# Mutations in a minibinder against a NusG-like domain

An arginine projects from a loop of the target, a NusG-like N-terminal domain-containing protein from Bacillota, and meets the first helix of an 83-residue minibinder. All structures and reported effects on binding come from computation, not experiment.

Target: MNNEHWYVLLTIRSKEEEVCKYLNENDGIYAFSPKMEFYHRVSKQIQQRSLFGGYVFVVSKLSQVEVDAIFKKFPLQSVFIHELKYEEEVSALTDEEIRILNMLLDDEKVLRMSYGELVNNKIHVTQGPLKNMDDYIVKYDKHNRLATLNLSFLNQIWKVGVTIPE

Starting binder: MDKERLIELLVRLYNDVMEFYEDYEDDLTPEERREFKRLLREILDAIDSVKKGQDVAEGMRELEEFRKEYQRLVEKVLERLRQ

Backbone model:
Amino acid sequence: MNNEHWYVLLTIRSKEEEVCKYLNENDGIYAFSPKMEFYHRVSKQIQQRSLFGGYVFVVSKLSQVEVDAIFKKFPLQSVFIHELKYEEEVSALTDEEIRILNMLLDDEKVLRMSYGELVNNKIHVTQGPLKNMDDYIVKYDKHNRLATLNLSFLNQIWKVGVTIPE
Amino acid sequence: MDKERLIELLVRLYNDVMEFYEDYEDDLTPEERREFKRLLREILDAIDSVKKGQDVAEGMRELEEFRKEYQRLVEKVLERLRQ
Repeated sequence: MNNEHWYVLLTIRSKEEEVCKYLNENDGIYAFSPKMEFYHRVSKQIQQRSLFGGYVFVVSKLSQVEVDAIFKKFPLQSVFIHELKYEEEVSALTDEEIRILNMLLDDEKVLRMSYGELVNNKIHVTQGPLKNMDDYIVKYDKHNRLATLNLSFLNQIWKVGVTIPE
Repeated sequence: MDKERLIELLVRLYNDVMEFYEDYEDDLTPEERREFKRLLREILDAIDSVKKGQDVAEGMRELEEFRKEYQRLVEKVLERLRQ
């Protein structure tokens, strides 16, 4: 079936790309940290930041034992790495969680800004990756243009960019 | 609770604090910015201490103290901005 595995590392927020750069030097490894578009209030521009701060996903056909050997060789002492494992040594992500990520992220692993409107005091998304996901939105931070989703994923709450144009 | 889980919880807290700081940095007073930077530094120090063999029970106590301080700082900032 699908013989690629997804492994999960936790590092300090802002060090995700440094971790990915090192890991991607290894043959058979694809490491990335999902990004999202958000509204940066000071510059009044859409910018990118980590979708899940500190999280790095490693996609590989290598087994858990083989990737662990690579992770133990990590040479950067200034960069902390901690692998997340389930108690039973099972993949940290289910097939369903991987499918949701792939549905929402574009080819550059970015969750692009969604656009919507208020309908009866609820967000209705009209454009963007969150289209047809209105029922998952439980909170909207107008100040930062961030929607909170009722999607649990690695014990992380999703905060994603949603803009209501004036 | 084991060492690996404690480290995970401390790193998650650090990342949460940093995210709030980044989101609200321009809304913070200079004193508030110093308070957040101190908390961030203290959490990093605690992570390092646990990695170097600090007693897990003591690390858990520090984690709870950091959580309380984070809550206090966030409530202080958001209450001020609401006015």

Each variant is compared with the reference, the best design so far. Mutations are always in the binder, in helix 1 unless stated.

Variant 1. Ile7→Thr, Glu8→Val and Asp26→Gln alter residues lying against target Phe80, His82/Leu84 and Val42, respectively. The variant is predicted to bind better and becomes the reference. Those contacts persist, except that Val8 misses Leu84, so they do not explain the gain.

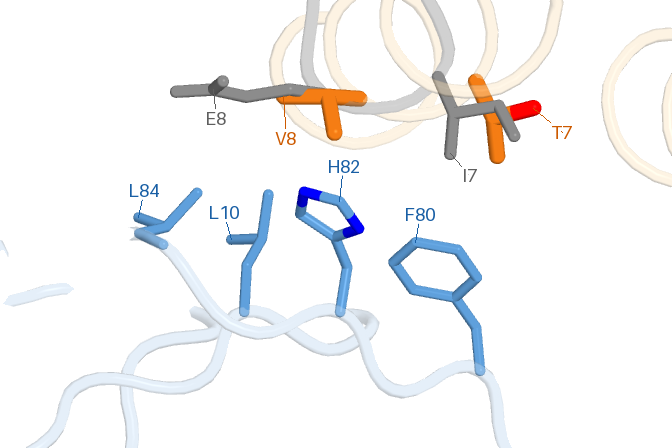
Glu8→Val and Ile7→Thr near target Phe80, His82 and Leu84, with old side chains gray, new ones orange and target residues blue. The close-ups each come from a single predicted structure, whose polar contacts are dashed; only those that persist from model to model count as bonds in the text.

Variant 2. Asp23→Leu removes an acid paired with target Arg49, and Lys51→Trp (helix 2) replaces a residue grazing target Leu76. Predicted binding is about the same, and the reference stands. Leu23 keeps a backbone hydrogen bond to target Arg41 and meets Asn144 and Leu146, while Trp51 only brushes Phe80. The new packing may offset the lost Arg49 salt bridges from binder positions 19 and 23.

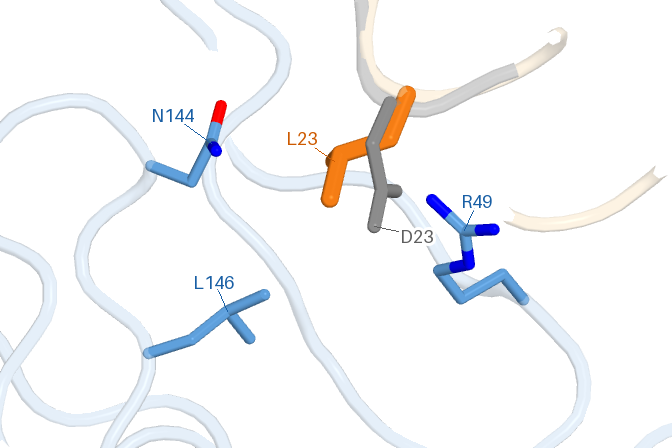
Asp23→Leu beside target Arg49, Asn144 and Leu146.

Variant 3. Asn15→His changes a residue hydrogen-bonded to the backbone of target Thr11 and Arg13, while Gln26→Glu adds charge beside target Val42. This design is predicted to bind worse and is dropped. His15 keeps those bonds and reaches target Leu10, Gly53 and Gly54, Glu26 stays on Val42, and binder Glu19 stops packing against Arg13. The ring may crowd the loop, though the new charge could also contribute.

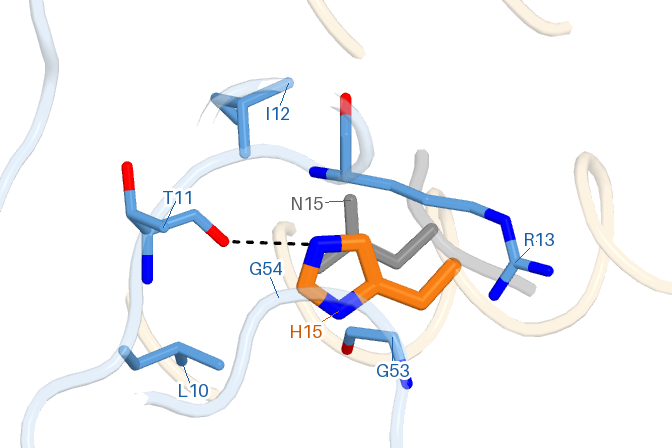
Asn15→His among target Leu10, Thr11, Arg13, Gly53 and Gly54.

Variant 4. Glu4→Leu, Tyr14→His and Met18→Lys affect side chains touching target His82, Ile12 and Arg13, respectively. With predicted binding essentially unchanged, the reference stays. Each replacement keeps its partner, suggesting that these positions accept varied chemistry.

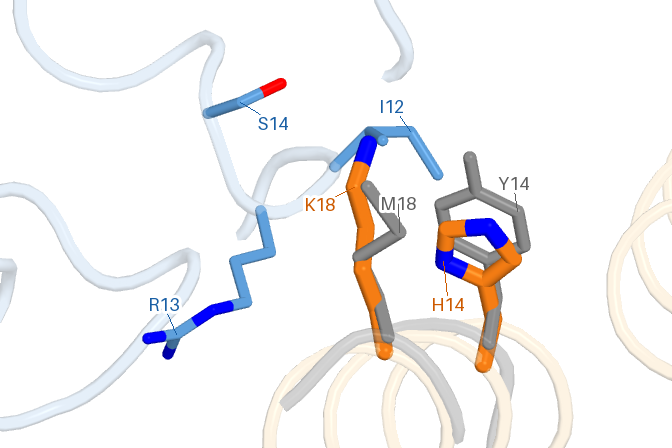
Met18→Lys and Tyr14→His beside target Ile12 and Arg13.

Variant 5. Val8→Ile and Gln26→Phe alter contacts with target His82 and Val42, and Glu19→Gly removes a side chain touching target Arg13 and paired with Arg49. The prediction hardly moves, and none is kept. Ile8 and Phe26 retain their partners, Gly19 only skims Arg13, and binder Asp23 loses its bond to Arg41. The Glu19 salt bridge appears dispensable.

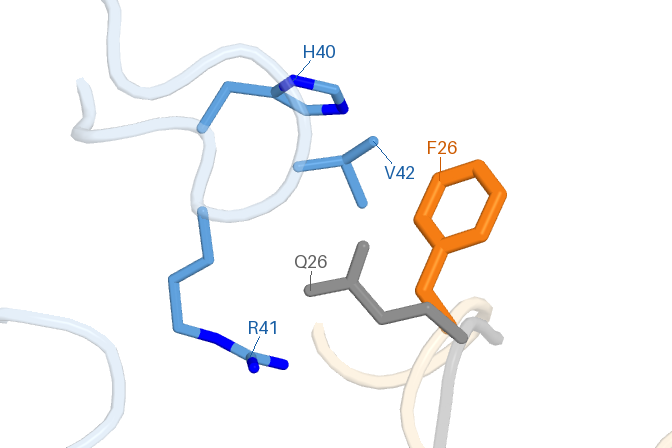
Gln26→Phe near target His40, Arg41 and Val42.

Variant 6. Thr7→Ser and Tyr14→Phe trim residues resting on target Phe80 and Ile12. The variant is predicted to bind about as well as the reference, which remains. Ser7 loses steady contact and Phe14 stays on Ile12, so neither the threonine methyl nor the tyrosine hydroxyl seems essential.

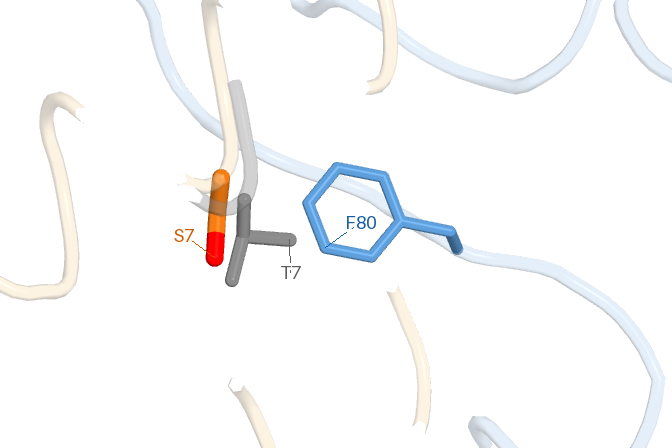
Thr7→Ser near target Phe80.

Variant 7. Thr7→Val changes a contact with target Phe80. Asp23→Gly and Asp27→Tyr remove acids that bond to target Arg41 and, respectively, Arg49 and His143. The result is predicted to bind far worse and is discarded. Val7 still meets Phe80, but Gly23 has no steady partner, Tyr27 merely brushes Val42, and binder Glu19 loses Arg49. Stripping this basic patch of its partners, with little packing in return, probably accounts for the decline.

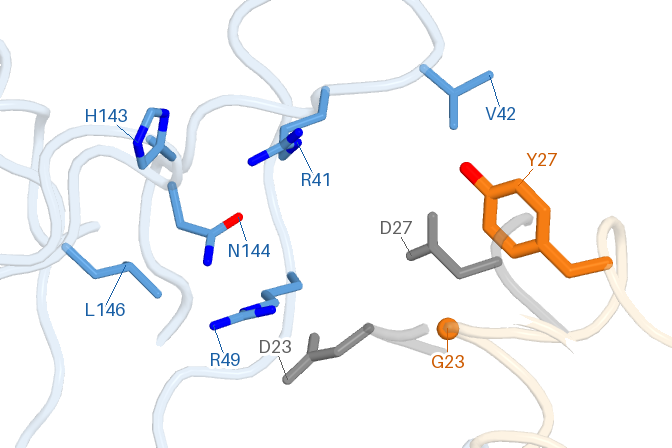
Asp23→Gly and Asp27→Tyr facing target Arg41, Val42, Arg49 and His143.

Variant 8. Val11→Ile enlarges a residue nestled among target Leu10, Ile12 and Phe80, while Leu44→Met and Ile47→Met (helix 2) replace residues grazing Ile12. No clear change in binding is predicted, and the reference holds. Both methionines reach Phe80 and Met47 also meets Ile12, but Ile11 loses Ile12 and binder Thr7 loses Phe80. The hydrophobic packing seems simply redistributed.

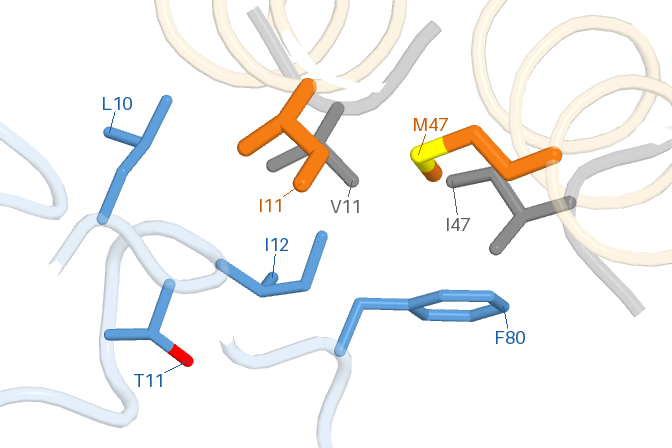
Val11→Ile and Ile47→Met around target Leu10, Ile12 and Phe80.

Variant 9. Arg12→Tyr replaces a hydrogen-bond partner of target Tyr55, and Asp23→Glu lengthens the acid bonded to target Arg41 and Arg49. Predicted to bind better, this becomes the reference. Tyr12 lies against target Leu10, and Glu23 pairs with Lys159. Binder Gln26 gains contact with His40 and a hydrogen bond to the Arg41 backbone, while Glu19 loses Arg49. Either the aromatic packing or the rearranged polar contacts could supply the gain.

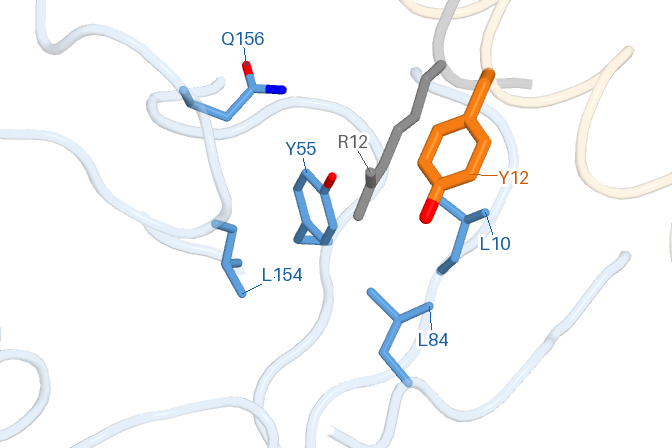
Arg12→Tyr near target Leu10, Tyr55 and Leu84.

Variant 10. Tyr14→Met, Glu22→Pro and Glu23→Asn replace a contact with target Ile12 and salt bridges to target Arg13 and Lys159. The variant is predicted to bind far worse and is set aside. Its placement on the target is too uncertain to assign contacts. Proline may distort the helix, and two acids disappear at once.

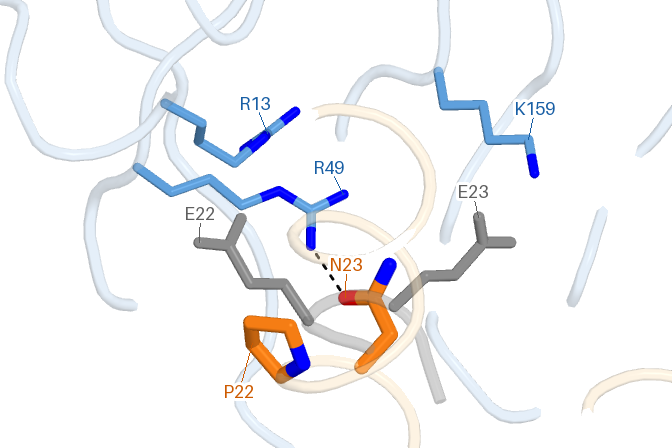
Glu23→Asn and Glu22→Pro with target Arg13, Arg49 and Lys159.

Variant 11. Met18→Ala and Glu19→Gly shrink two residues against target Arg13, and Glu58→Arg (helix 3) changes one with no steady target contact. The combination is predicted to bind better and is the new reference. Ala18 still touches Arg13, Gly19 hardly does, and Arg58 remains off the interface. Arg13 may benefit from extra room, but Gly19 brought no gain in variant 5, and the cause is unresolved.

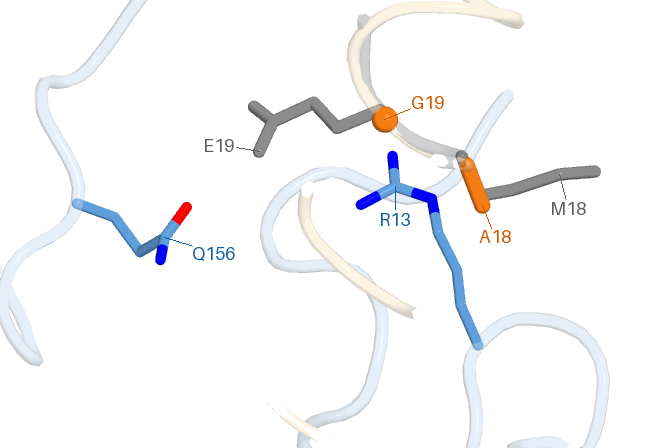
Met18→Ala and Glu19→Gly near target Arg13 and Gln156.

Variant 12. Tyr12→Phe, Asn15→Arg and Glu23→Met alter the partners of target Leu10, the Thr11/Arg13 backbone and Lys159, respectively. The design is predicted to bind far worse, so the reference is retained. Phe12 stays on Leu10, Arg15 turns to target Tyr55 and Gln156, and Met23 rests against Arg49, Leu146 and Lys159. The lost backbone bonds and salt bridge are plausible causes.

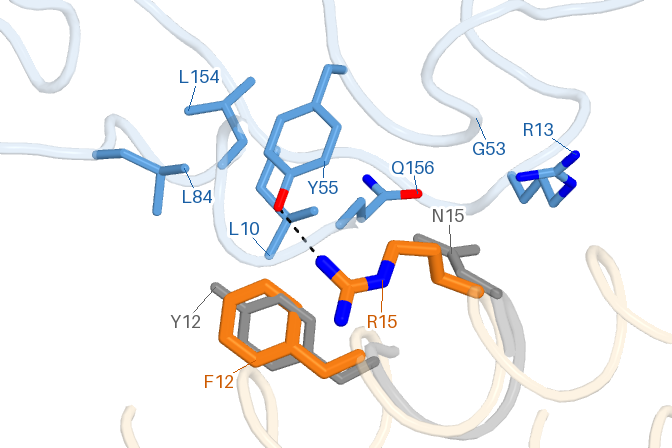
Asn15→Arg and Tyr12→Phe among target Leu10, Arg13, Tyr55 and Gln156.

Variant 13. Val11→Leu changes the residue among target Leu10, Ile12 and Phe80, and Glu22→Arg reverses the charge paired with target Arg13. This pair is predicted to bind far worse and is not kept. Leu11 trades Phe80 for Thr11, Arg22 has no steady partner, and binder Glu4 loses its hydrogen bond to His82. Repulsion from Arg13 is a likely factor, although leucine may also fit less well than β-branched valine or isoleucine.

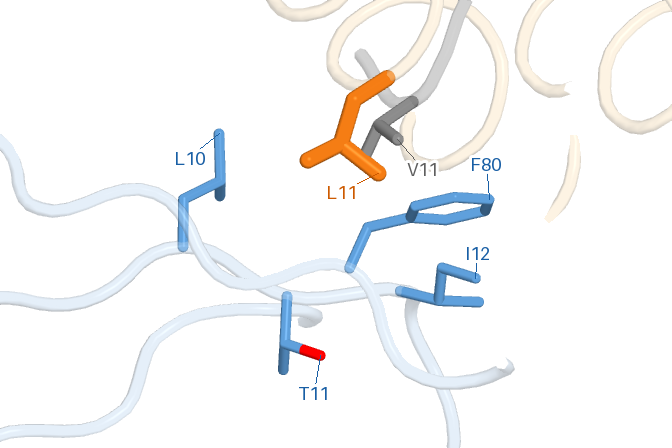
Val11→Leu among target Leu10, Thr11, Ile12 and Phe80.

Variant 14. Lys51→Arg (helix 2) replaces a residue skimming target Gln77 and Phe80, and Lys76→Ala (helix 3) one without steady contact. Predicted binding stays level, leaving the reference in place. Arg51 settles on Phe80, Ala76 remains uninvolved, and binder Glu22 shifts its packing from target Arg13 to Arg49. Extra contact at this edge apparently adds little.

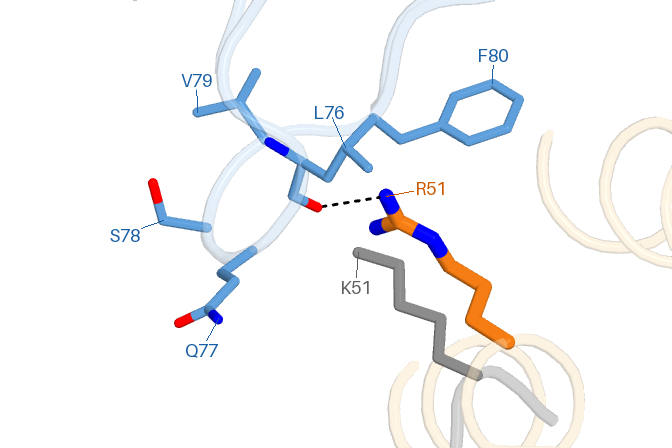
Lys51→Arg near target Gln77 and Phe80.

Variant 15. Tyr12→Leu, Gly19→Gln and Glu23→Gln change residues that respectively touch target Leu10, graze Arg13 and pair with Lys159. The variant is predicted to bind worse and is dropped. Leu12 keeps Leu10, but Gln19 only brushes Arg13 and Gln156, as Gln23 does Arg49 and Lys159. The uncompensated loss of the salt bridge may be responsible, or the missing aromatic ring.

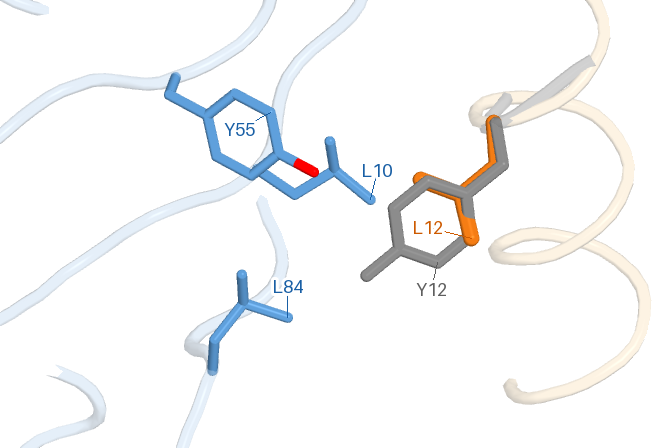
Tyr12→Leu near target Leu10, Tyr55 and Leu84.

Variant 16. Ala18→Lys lengthens a residue against target Arg13, while Phe36→Leu (helix 2) and Met60→Glu (helix 3) alter residues without steady target contacts. Predicted binding is similar, and the reference is unchanged. Lys18 still meets Arg13, binder Glu4 gains packing against His82, and the other two stay off the interface. Position 18 evidently need not be small.

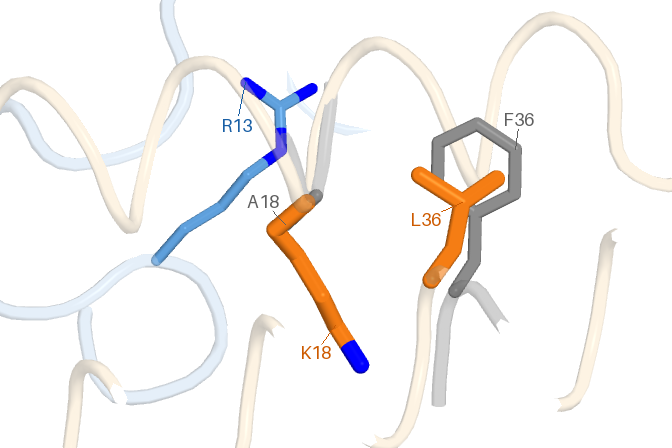
Ala18→Lys and Phe36→Leu, with target Arg13.

Variant 11 is the best design overall, carrying forward the mutations of variants 1 and 9. It is predicted to bind far better than the starting binder, with a confidently modelled interface.

Final binder: MDKERLTVLLVYLYNDVAGFYEEYEQDLTPEERREFKRLLREILDAIDSVKKGQDVARGMRELEEFRKEYQRLVEKVLERLRQ

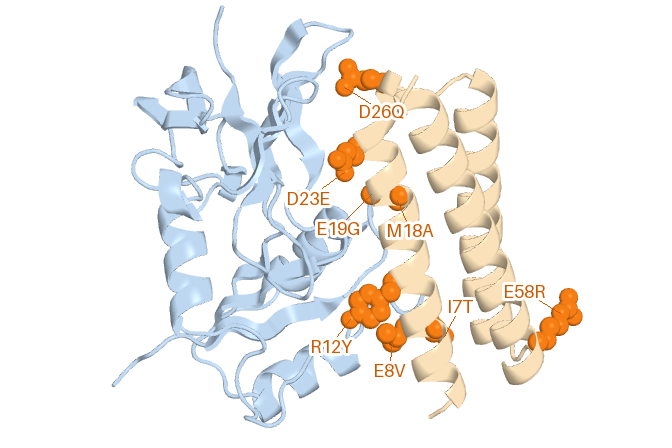
The final complex, with the target pale blue, the binder pale orange and side chains that differ from the start as orange spheres.

The predictions favor a helix combining hydrophobic packing with well-placed polar groups, although no mutation was tested alone. Binder position 11 suits valine or isoleucine against the target's Leu10/Ile12/Phe80 patch, with Tyr12 alongside on Leu10. Position 15 favors a compact asparagine bonded to the target's Thr11 and Arg13 backbone. Acids at binder positions 22, 23 and 27 match target Arg13, Lys159 and Arg41, while Gln26 bonds to the Arg41/Val42 backbone.

Binder positions 4, 7, 8, 14, 18 and 51 appear tolerant, and position 19 needs no side chain. The models argue against bulkier residues at 15, proline or positive charge at 22, and removing the acids at 23 and 27 together. Leucine at 11 is also suspect. Of the uncharged residues tried at 23, only leucine, in an earlier reference, preserves predicted binding.